The target is an MmcQ-like protein from Alistipes indistinctus: MDILELREYCLALPLAEETTPFDEMTLVYKVAGKMFLLTDMADFRWINVKCDPDRAVELRDRYAEVKEGYHMNKRHWNTVDMAGNLPEPLIREWILDSYRLVVNSLPRAKRETLLRLLEEDKT

The starting binder is a nanobody, numbered sequentially along its chain: QVQLVESGGGLVQAGGTLKLSCAASGSSLSDLLVAWYRQAPGKQRELVASIPLHGSNRYADSVKGRFTISKDNAENTLYLRMNSLKPEDTAVYYCKALDPGRFEERTYWGQGTQVTVSS

Predicted structure:
Amino acid sequence: MDILELREYCLALPLAEETTPFDEMTLVYKVAGKMFLLTDMADFRWINVKCDPDRAVELRDRYAEVKEGYHMNKRHWNTVDMAGNLPEPLIREWILDSYRLVVNSLPRAKRETLLRLLEEDKT
Amino acid sequence: QVQLVESGGGLVQAGGTLKLSCAASGSSLSDLLVAWYRQAPGKQRELVASIPLHGSNRYADSVKGRFTISKDNAENTLYLRMNSLKPEDTAVYYCKALDPGRFEERTYWGQGTQVTVSS
């Protein structure tokens, strides 16, 4: 998965936005104002995604490509090496999981709307 | 709640050196994205230096080779060492932190410290 494929996948998620809130090269994908993926546009090798805390530790133990979140909360964020041997469907699953974690944290009306739109996109 | 407090600004002659500090509280700098910005009179706030997600530190072209960004996680302090200062470096310098957070992203700015470079 290259940076153009990543962008396409992230922006296909309901109401996802691309932003640069830190410096010009730190690319951030948000839904409802909340981050679900951070990466570096200048040196695209790593993505940072939210993960359930217990699952985050499990994934770090299981996959050499998965590290604790760098420059972010290590309990809730994983850093994923995109240059390793991870299957692309697994990376896509982890991106979707991060998006769902953010959506599930939203007030009920917005959460239900986004989950409905996400199910419609699966067809 | 993250607080950022800059210090080390002042008046300096062209060619001089200053070291700015940004003391952080409320969160560890190891959990934050951090940068220095500056704003000269009549201009927009501009990036000076940043510590990226990965790789080498980044610098504006106008300061490259003269300024060095660093952080000390044990002291929870971000630094900007400025060498070979020029009158055009005169500005208010701001520390910036971005916390991606668990539930809510937060951007924090310090109050700024004035740097004045006389010819």

The site runs from the target's Phe22 and Asp23 loop, across strands bearing Met35, Leu38 and Asp40, to the loop spanning His71 to Lys74. All three CDRs reach it. Every structure and binding outcome here is computed, and none is measured. Throughout, substituted residues are the binder's, and the partners they touch are the target's.

## Step 1

We begin with tyrosine in place of Leu32, whose backbone hydrogen-bonds to His71, and leucine in place of Glu105, which pairs with Lys30. Predicted affinity is diminished versus the starting design. Leu105 packs against Val28 and Met35, but that apparently cannot offset losing the salt bridge and CDR1's bonds to His71 and Lys74.

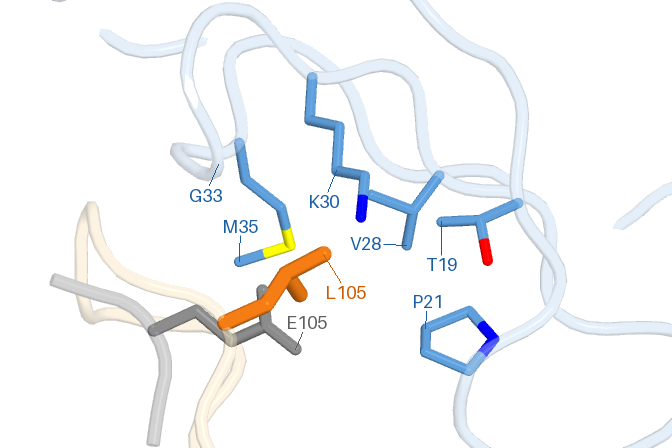
Leucine (orange) in place of Glu105 (gray), with the target's Val28, Lys30 and Met35 (blue). In every panel, a dashed line is a polar contact in that particular model; a bond that most other predictions lack is treated as absent in the text.

## Step 2

Next come glycine in place of Arg58, which pairs with Asp23 and Asp40, and arginine in place of Lys96 and lysine in place of Arg102, which bond to Pro21 and Lys50 respectively. Under these substitutions, predicted affinity drops sharply. No reliable complex emerges; losing Arg58's salt bridges is one plausible cause.

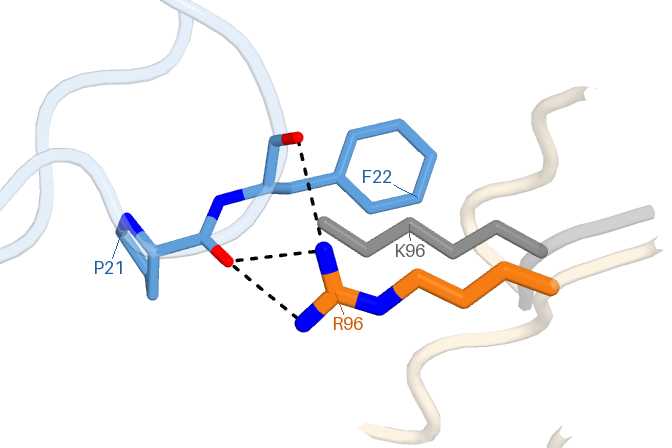
Arginine in place of Lys96, with target Pro21 and Phe22.

## Step 3

Now take phenylalanine in place of Leu32, histidine in place of Arg102 and isoleucine in place of Glu105, at the contacts with His71, Lys50 and Lys30. This variant is predicted to perform worse. All three polar links disappear, and again an aromatic at 32 accompanies CDR1's release of Lys74, suggesting a poor fit.

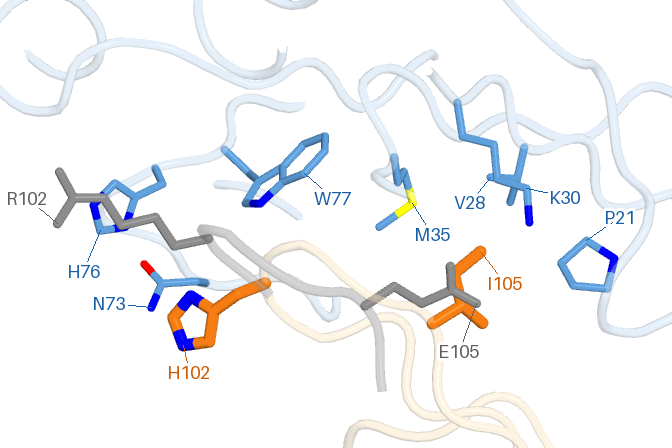
Isoleucine in place of Glu105 and histidine in place of Arg102, with target Lys30, Met35 and His76.

## Step 4

Here we have lysine in place of Ser50, which bonds to Asp23, plus glutamate in place of Leu53 and threonine in place of Pro100, both packed against Leu38. This is likely a better binder, and it becomes the working design. The new lysine pairs with Asp23 and Asp40, Glu53 bonds to the Asp40 and His71 backbones, and Thr100 to the Asn73 backbone. Together these probably outweigh placing Glu53 near Asp40's like charge.

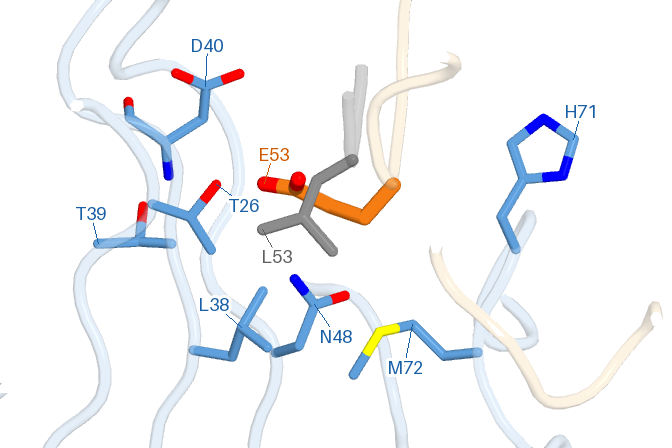
Glutamate in place of Leu53, with target Leu38, Asp40, His71 and Met72.

## Step 5

Consider glutamate in place of Asp31, which bonds to Asn73, with asparagine in place of Phe103 and glutamine in place of Glu104, both against Lys34. The model says binding likely weakens greatly. All three only graze the target, so lost packing and a lost salt bridge may both matter.

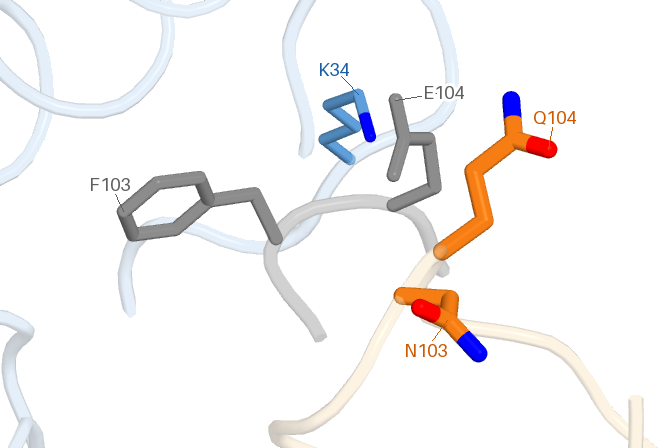
Asparagine in place of Phe103 and glutamine in place of Glu104 by target Lys34, with the old binder overlaid on the new pose.

## Step 6

We restore leucine in place of Glu53 and proline in place of Thr100, two residues that bond to target backbone. Carrying these, the binder is probably much weaker. Both still pack, but neither side chain can hydrogen-bond, which suggests the lysine alone does not explain step 4.

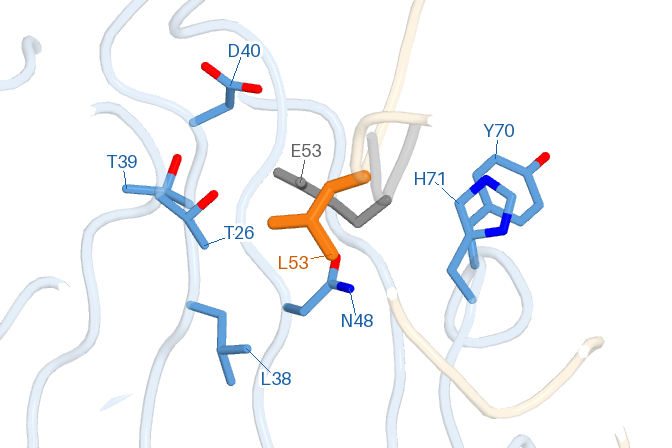
Leucine in place of Glu53, with target Leu38, Thr39 and Asp40.

## Step 7

Next are tyrosine in place of Ala35, against Phe22; leucine in place of Pro52, grazing His71; and phenylalanine in place of Thr107, against Pro21. Predicted affinity is greatly diminished. Tyr35 reaches Asp23, but the pose shifts and the binder's Leu33 leaves Phe22, perhaps through crowding.

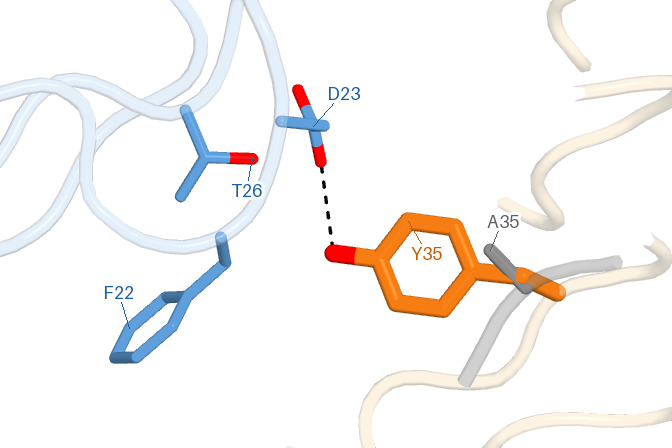
Tyrosine in place of Ala35, with target Phe22, Asp23 and Thr26.

## Step 8

In CDR1, we put proline in place of Asp31, Asn73's partner, and valine in place of Leu32, now only brushing His71. Predicted affinity falls steeply. Val32 reaches Met72, but Pro31 cannot keep the Asn73 bond and neighbouring Leu33 loses packing, so the loop may be distorted.

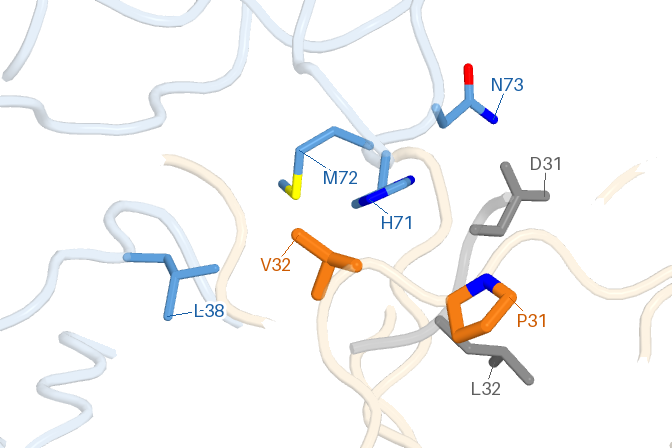
Valine in place of Leu32 and proline in place of Asp31, with target His71, Met72 and Asn73.

## Step 9

Now come tyrosine in place of Ala35, leucine in place of His54 and serine in place of Phe103, which rest on Phe22, Trp46 and Lys34 respectively. The variant is predicted to perform far worse than the working design. Without a dependable pose we cannot assign blame, though Tyr35 recurs from step 7.

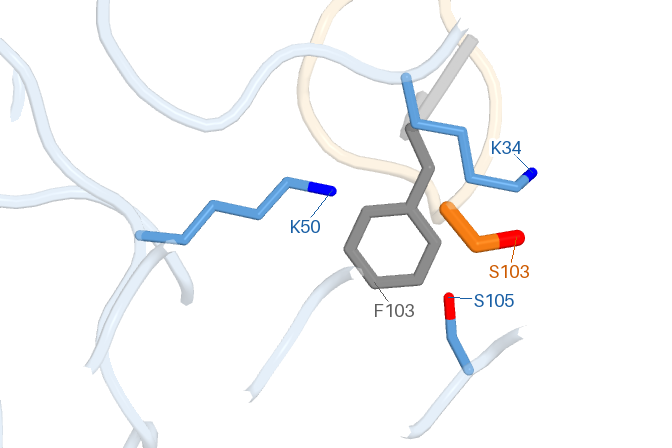
Serine in place of Phe103, with target Lys34, Lys50 and Ser105.

## Step 10

Take phenylalanine in place of Leu33 and alanine in place of Leu98, both on Phe22, with leucine in place of Arg58, now paired with Asp40 and Asp43. This is likely a far poorer binder. As in step 2, removing Arg58 coincides with an uncertain pose, although disturbed packing around Phe22 could contribute.

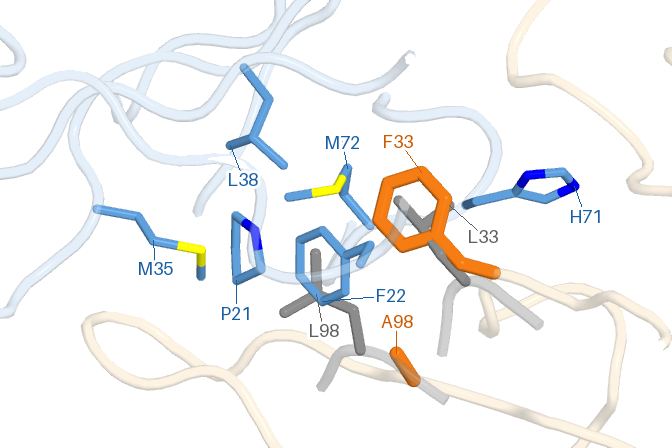
Phenylalanine in place of Leu33 and alanine in place of Leu98, with target Pro21, Phe22 and Met72.

## Step 11

Here are serine in place of the binder's Lys50, paired with Asp23 and Asp40; isoleucine in place of Glu53, bonded to target backbone; and threonine in place of Phe103, against Lys34. The model suggests much weaker binding. Ser50 still bonds to Asp23, but the salt bridges, position 53's bonds and the Lys34 packing go, probably compounding one another.

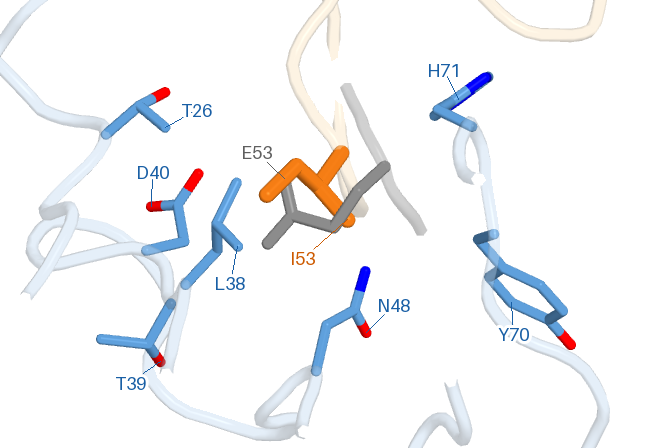
Isoleucine in place of Glu53, with target Leu38, Asp40 and His71.

## Step 12

We try proline in place of Val34 and tyrosine in place of Gly101, both marginal contacts, with aspartate in place of Glu104, Lys34's partner. The resulting binder is probably much weaker. The salt bridge survives and Tyr101 packs on Asn73, while Glu53 loses contacts. These changes explain little; backbone strain is possible.

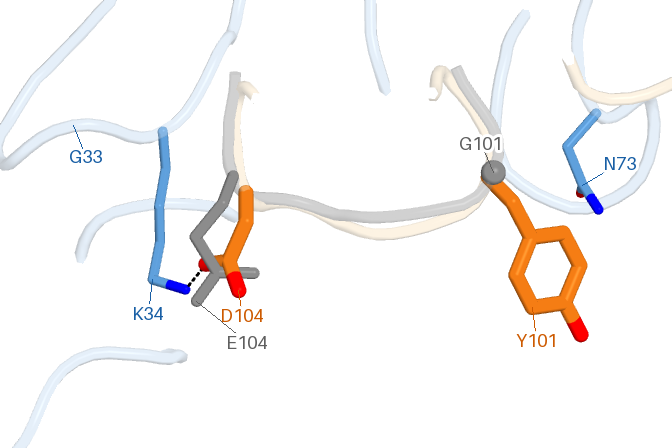
Aspartate in place of Glu104 and tyrosine in place of Gly101, with target Lys34 and Asn73.

## Step 13

Next come phenylalanine in place of backbone-bonding Glu53, leucine in place of Ala97, which brushes Phe22, and glutamine in place of Arg102, now barely engaged. Predicted affinity is diminished. Phe53 packs broadly, including on Leu38 and Trp46, and Gln102 bonds to the target's Lys50, yet these seemingly cannot replace the lost hydrogen bonds.

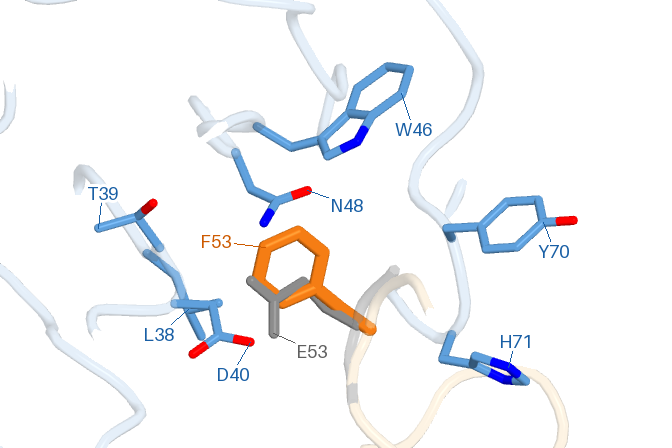
Phenylalanine in place of Glu53, with target Leu38, Asp40, Trp46 and Asn48.

## Step 14

Consider asparagine in place of Asp31, bonded to Asn73, and phenylalanine in place of the binder's Lys50, paired with Asp23 and Asp40. Predicted affinity goes up, and this becomes the working design. Phe50 packs on Phe22 and Thr26, Asn31 bonds to Lys74's backbone, and Glu53 now bonds to the backbone from Tyr70 to Met72. Aromatic packing may suit this spot while the binder's Arg58 serves the aspartates, but neither substitution is tested alone.

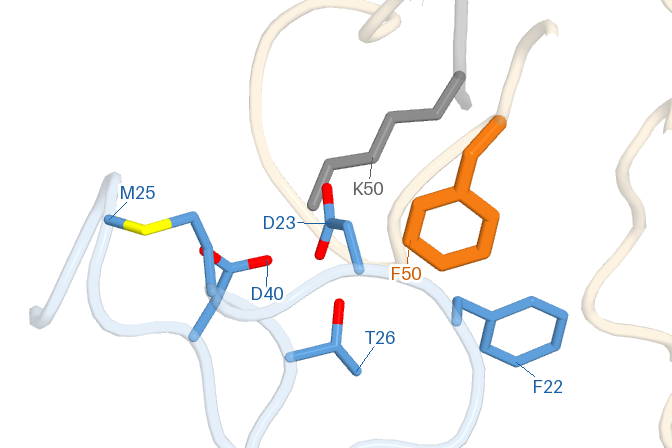
Phenylalanine in place of the binder's Lys50, with target Phe22, Asp23, Thr26 and Asp40.

## Step 15

Now we have glycine in place of Ser30, bonded to Lys74; phenylalanine in place of Leu33, on Phe22; and tyrosine in place of Phe103, on Ser105. The variant is predicted to perform worse. Gly30 keeps its backbone bond and Phe33 adds Leu38, but Tyr103 has no lasting contact, a plausible cost.

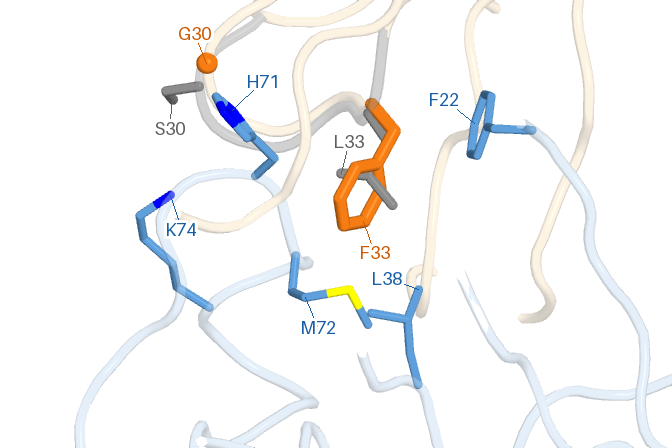
Phenylalanine in place of Leu33 and glycine in place of Ser30, with target Phe22, Leu38 and Lys74.

## Step 16

Take glutamine in place of Asn31 and tyrosine in place of Thr100, both touching Asn73, with valine in place of Leu98, on Phe22. This is likely a far poorer binder. Val98 and Tyr100 still pack, but the bonds to the Asn73 and Lys74 backbones vanish, probably loosening the hold on that loop.

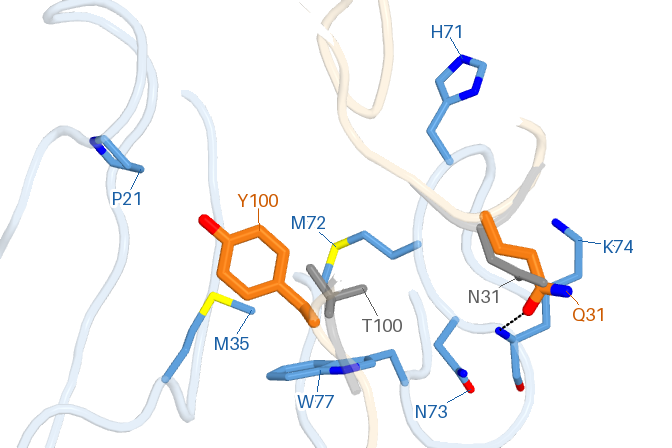
Tyrosine in place of Thr100 and glutamine in place of Asn31, with target Met72, Asn73, Lys74 and Trp77.

## Step 17

We put valine in place of Leu33 and of Leu98, both on Phe22, and tyrosine in place of His54, against Trp46, Tyr70 and Thr79. The model indicates much weaker binding. Tyr54 gains an Asn48 bond but leaves Tyr70 and Thr79, and the shorter valines probably enclose Phe22 less well.

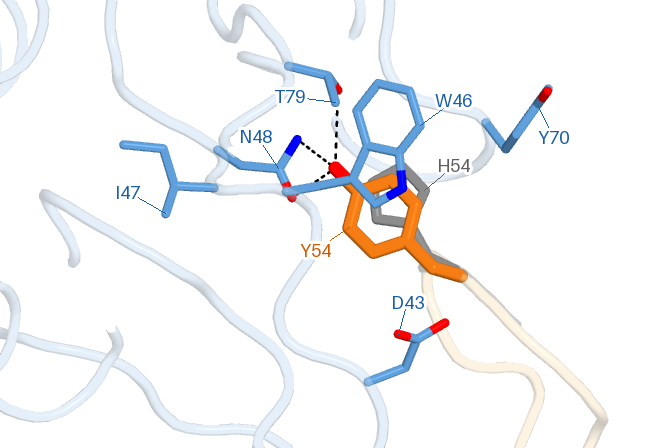
Tyrosine in place of His54, with target Trp46, Asn48, Tyr70 and Thr79.

## Step 18

We revisit leucine in place of Glu53 and proline in place of Thr100, which bond along the backbone from Tyr70 to Asn73. Carrying them, the binder is probably weaker than the working design. Leu53 turns to Leu38 and Thr39, and Pro100 only packs, again suggesting this pair's hydrogen bonds matter.

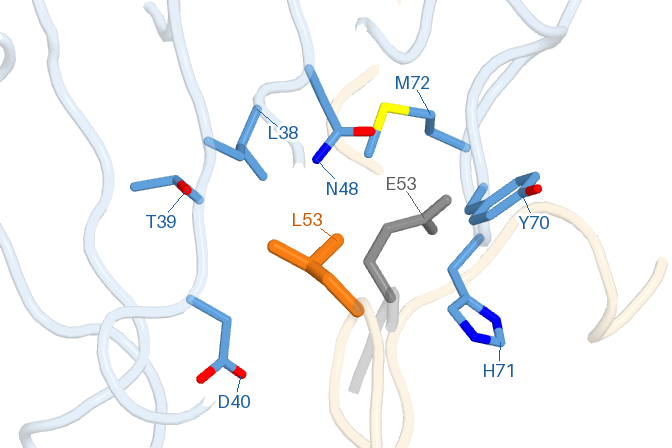
Leucine in place of Glu53, with target Leu38, Thr39, Tyr70 and Met72.

## What this target wants

The best design comes from step 14, carries Asn31, Phe50, Glu53 and Thr100, and is predicted to bind far better than the start: QVQLVESGGGLVQAGGTLKLSCAASGSSLSNLLVAWYRQAPGKQRELVAFIPEHGSNRYADSVKGRFTISKDNAENTLYLRMNSLKPEDTAVYYCKALDTGRFEERTYWGQGTQVTVSS

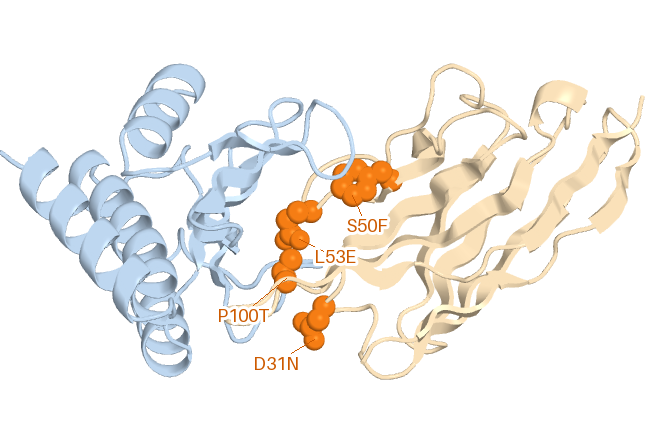
The whole final complex, with the target pale blue, the binder pale orange and the changed side chains as orange spheres.

The predictions favor a hydrophobic collar around the target's Phe22, made from the binder's Leu33, small Ala35, Phe50 and Leu98. Along the target's Tyr70 to Lys74 loop, they favor side chains that hydrogen-bond to backbone: Asn31, Glu53 and Thr100. They also favor keeping Arg58 facing the target's aspartates, His54 against Trp46, Phe103 by Lys34, and Glu105 near a target lysine.

They disfavor aromatics at binder positions 32 and 35, shorter residues at 33 and 98, and nonpolar replacements at 53, even ones that pack more widely. Because substitutions always come in groups, each single-position preference remains an inference.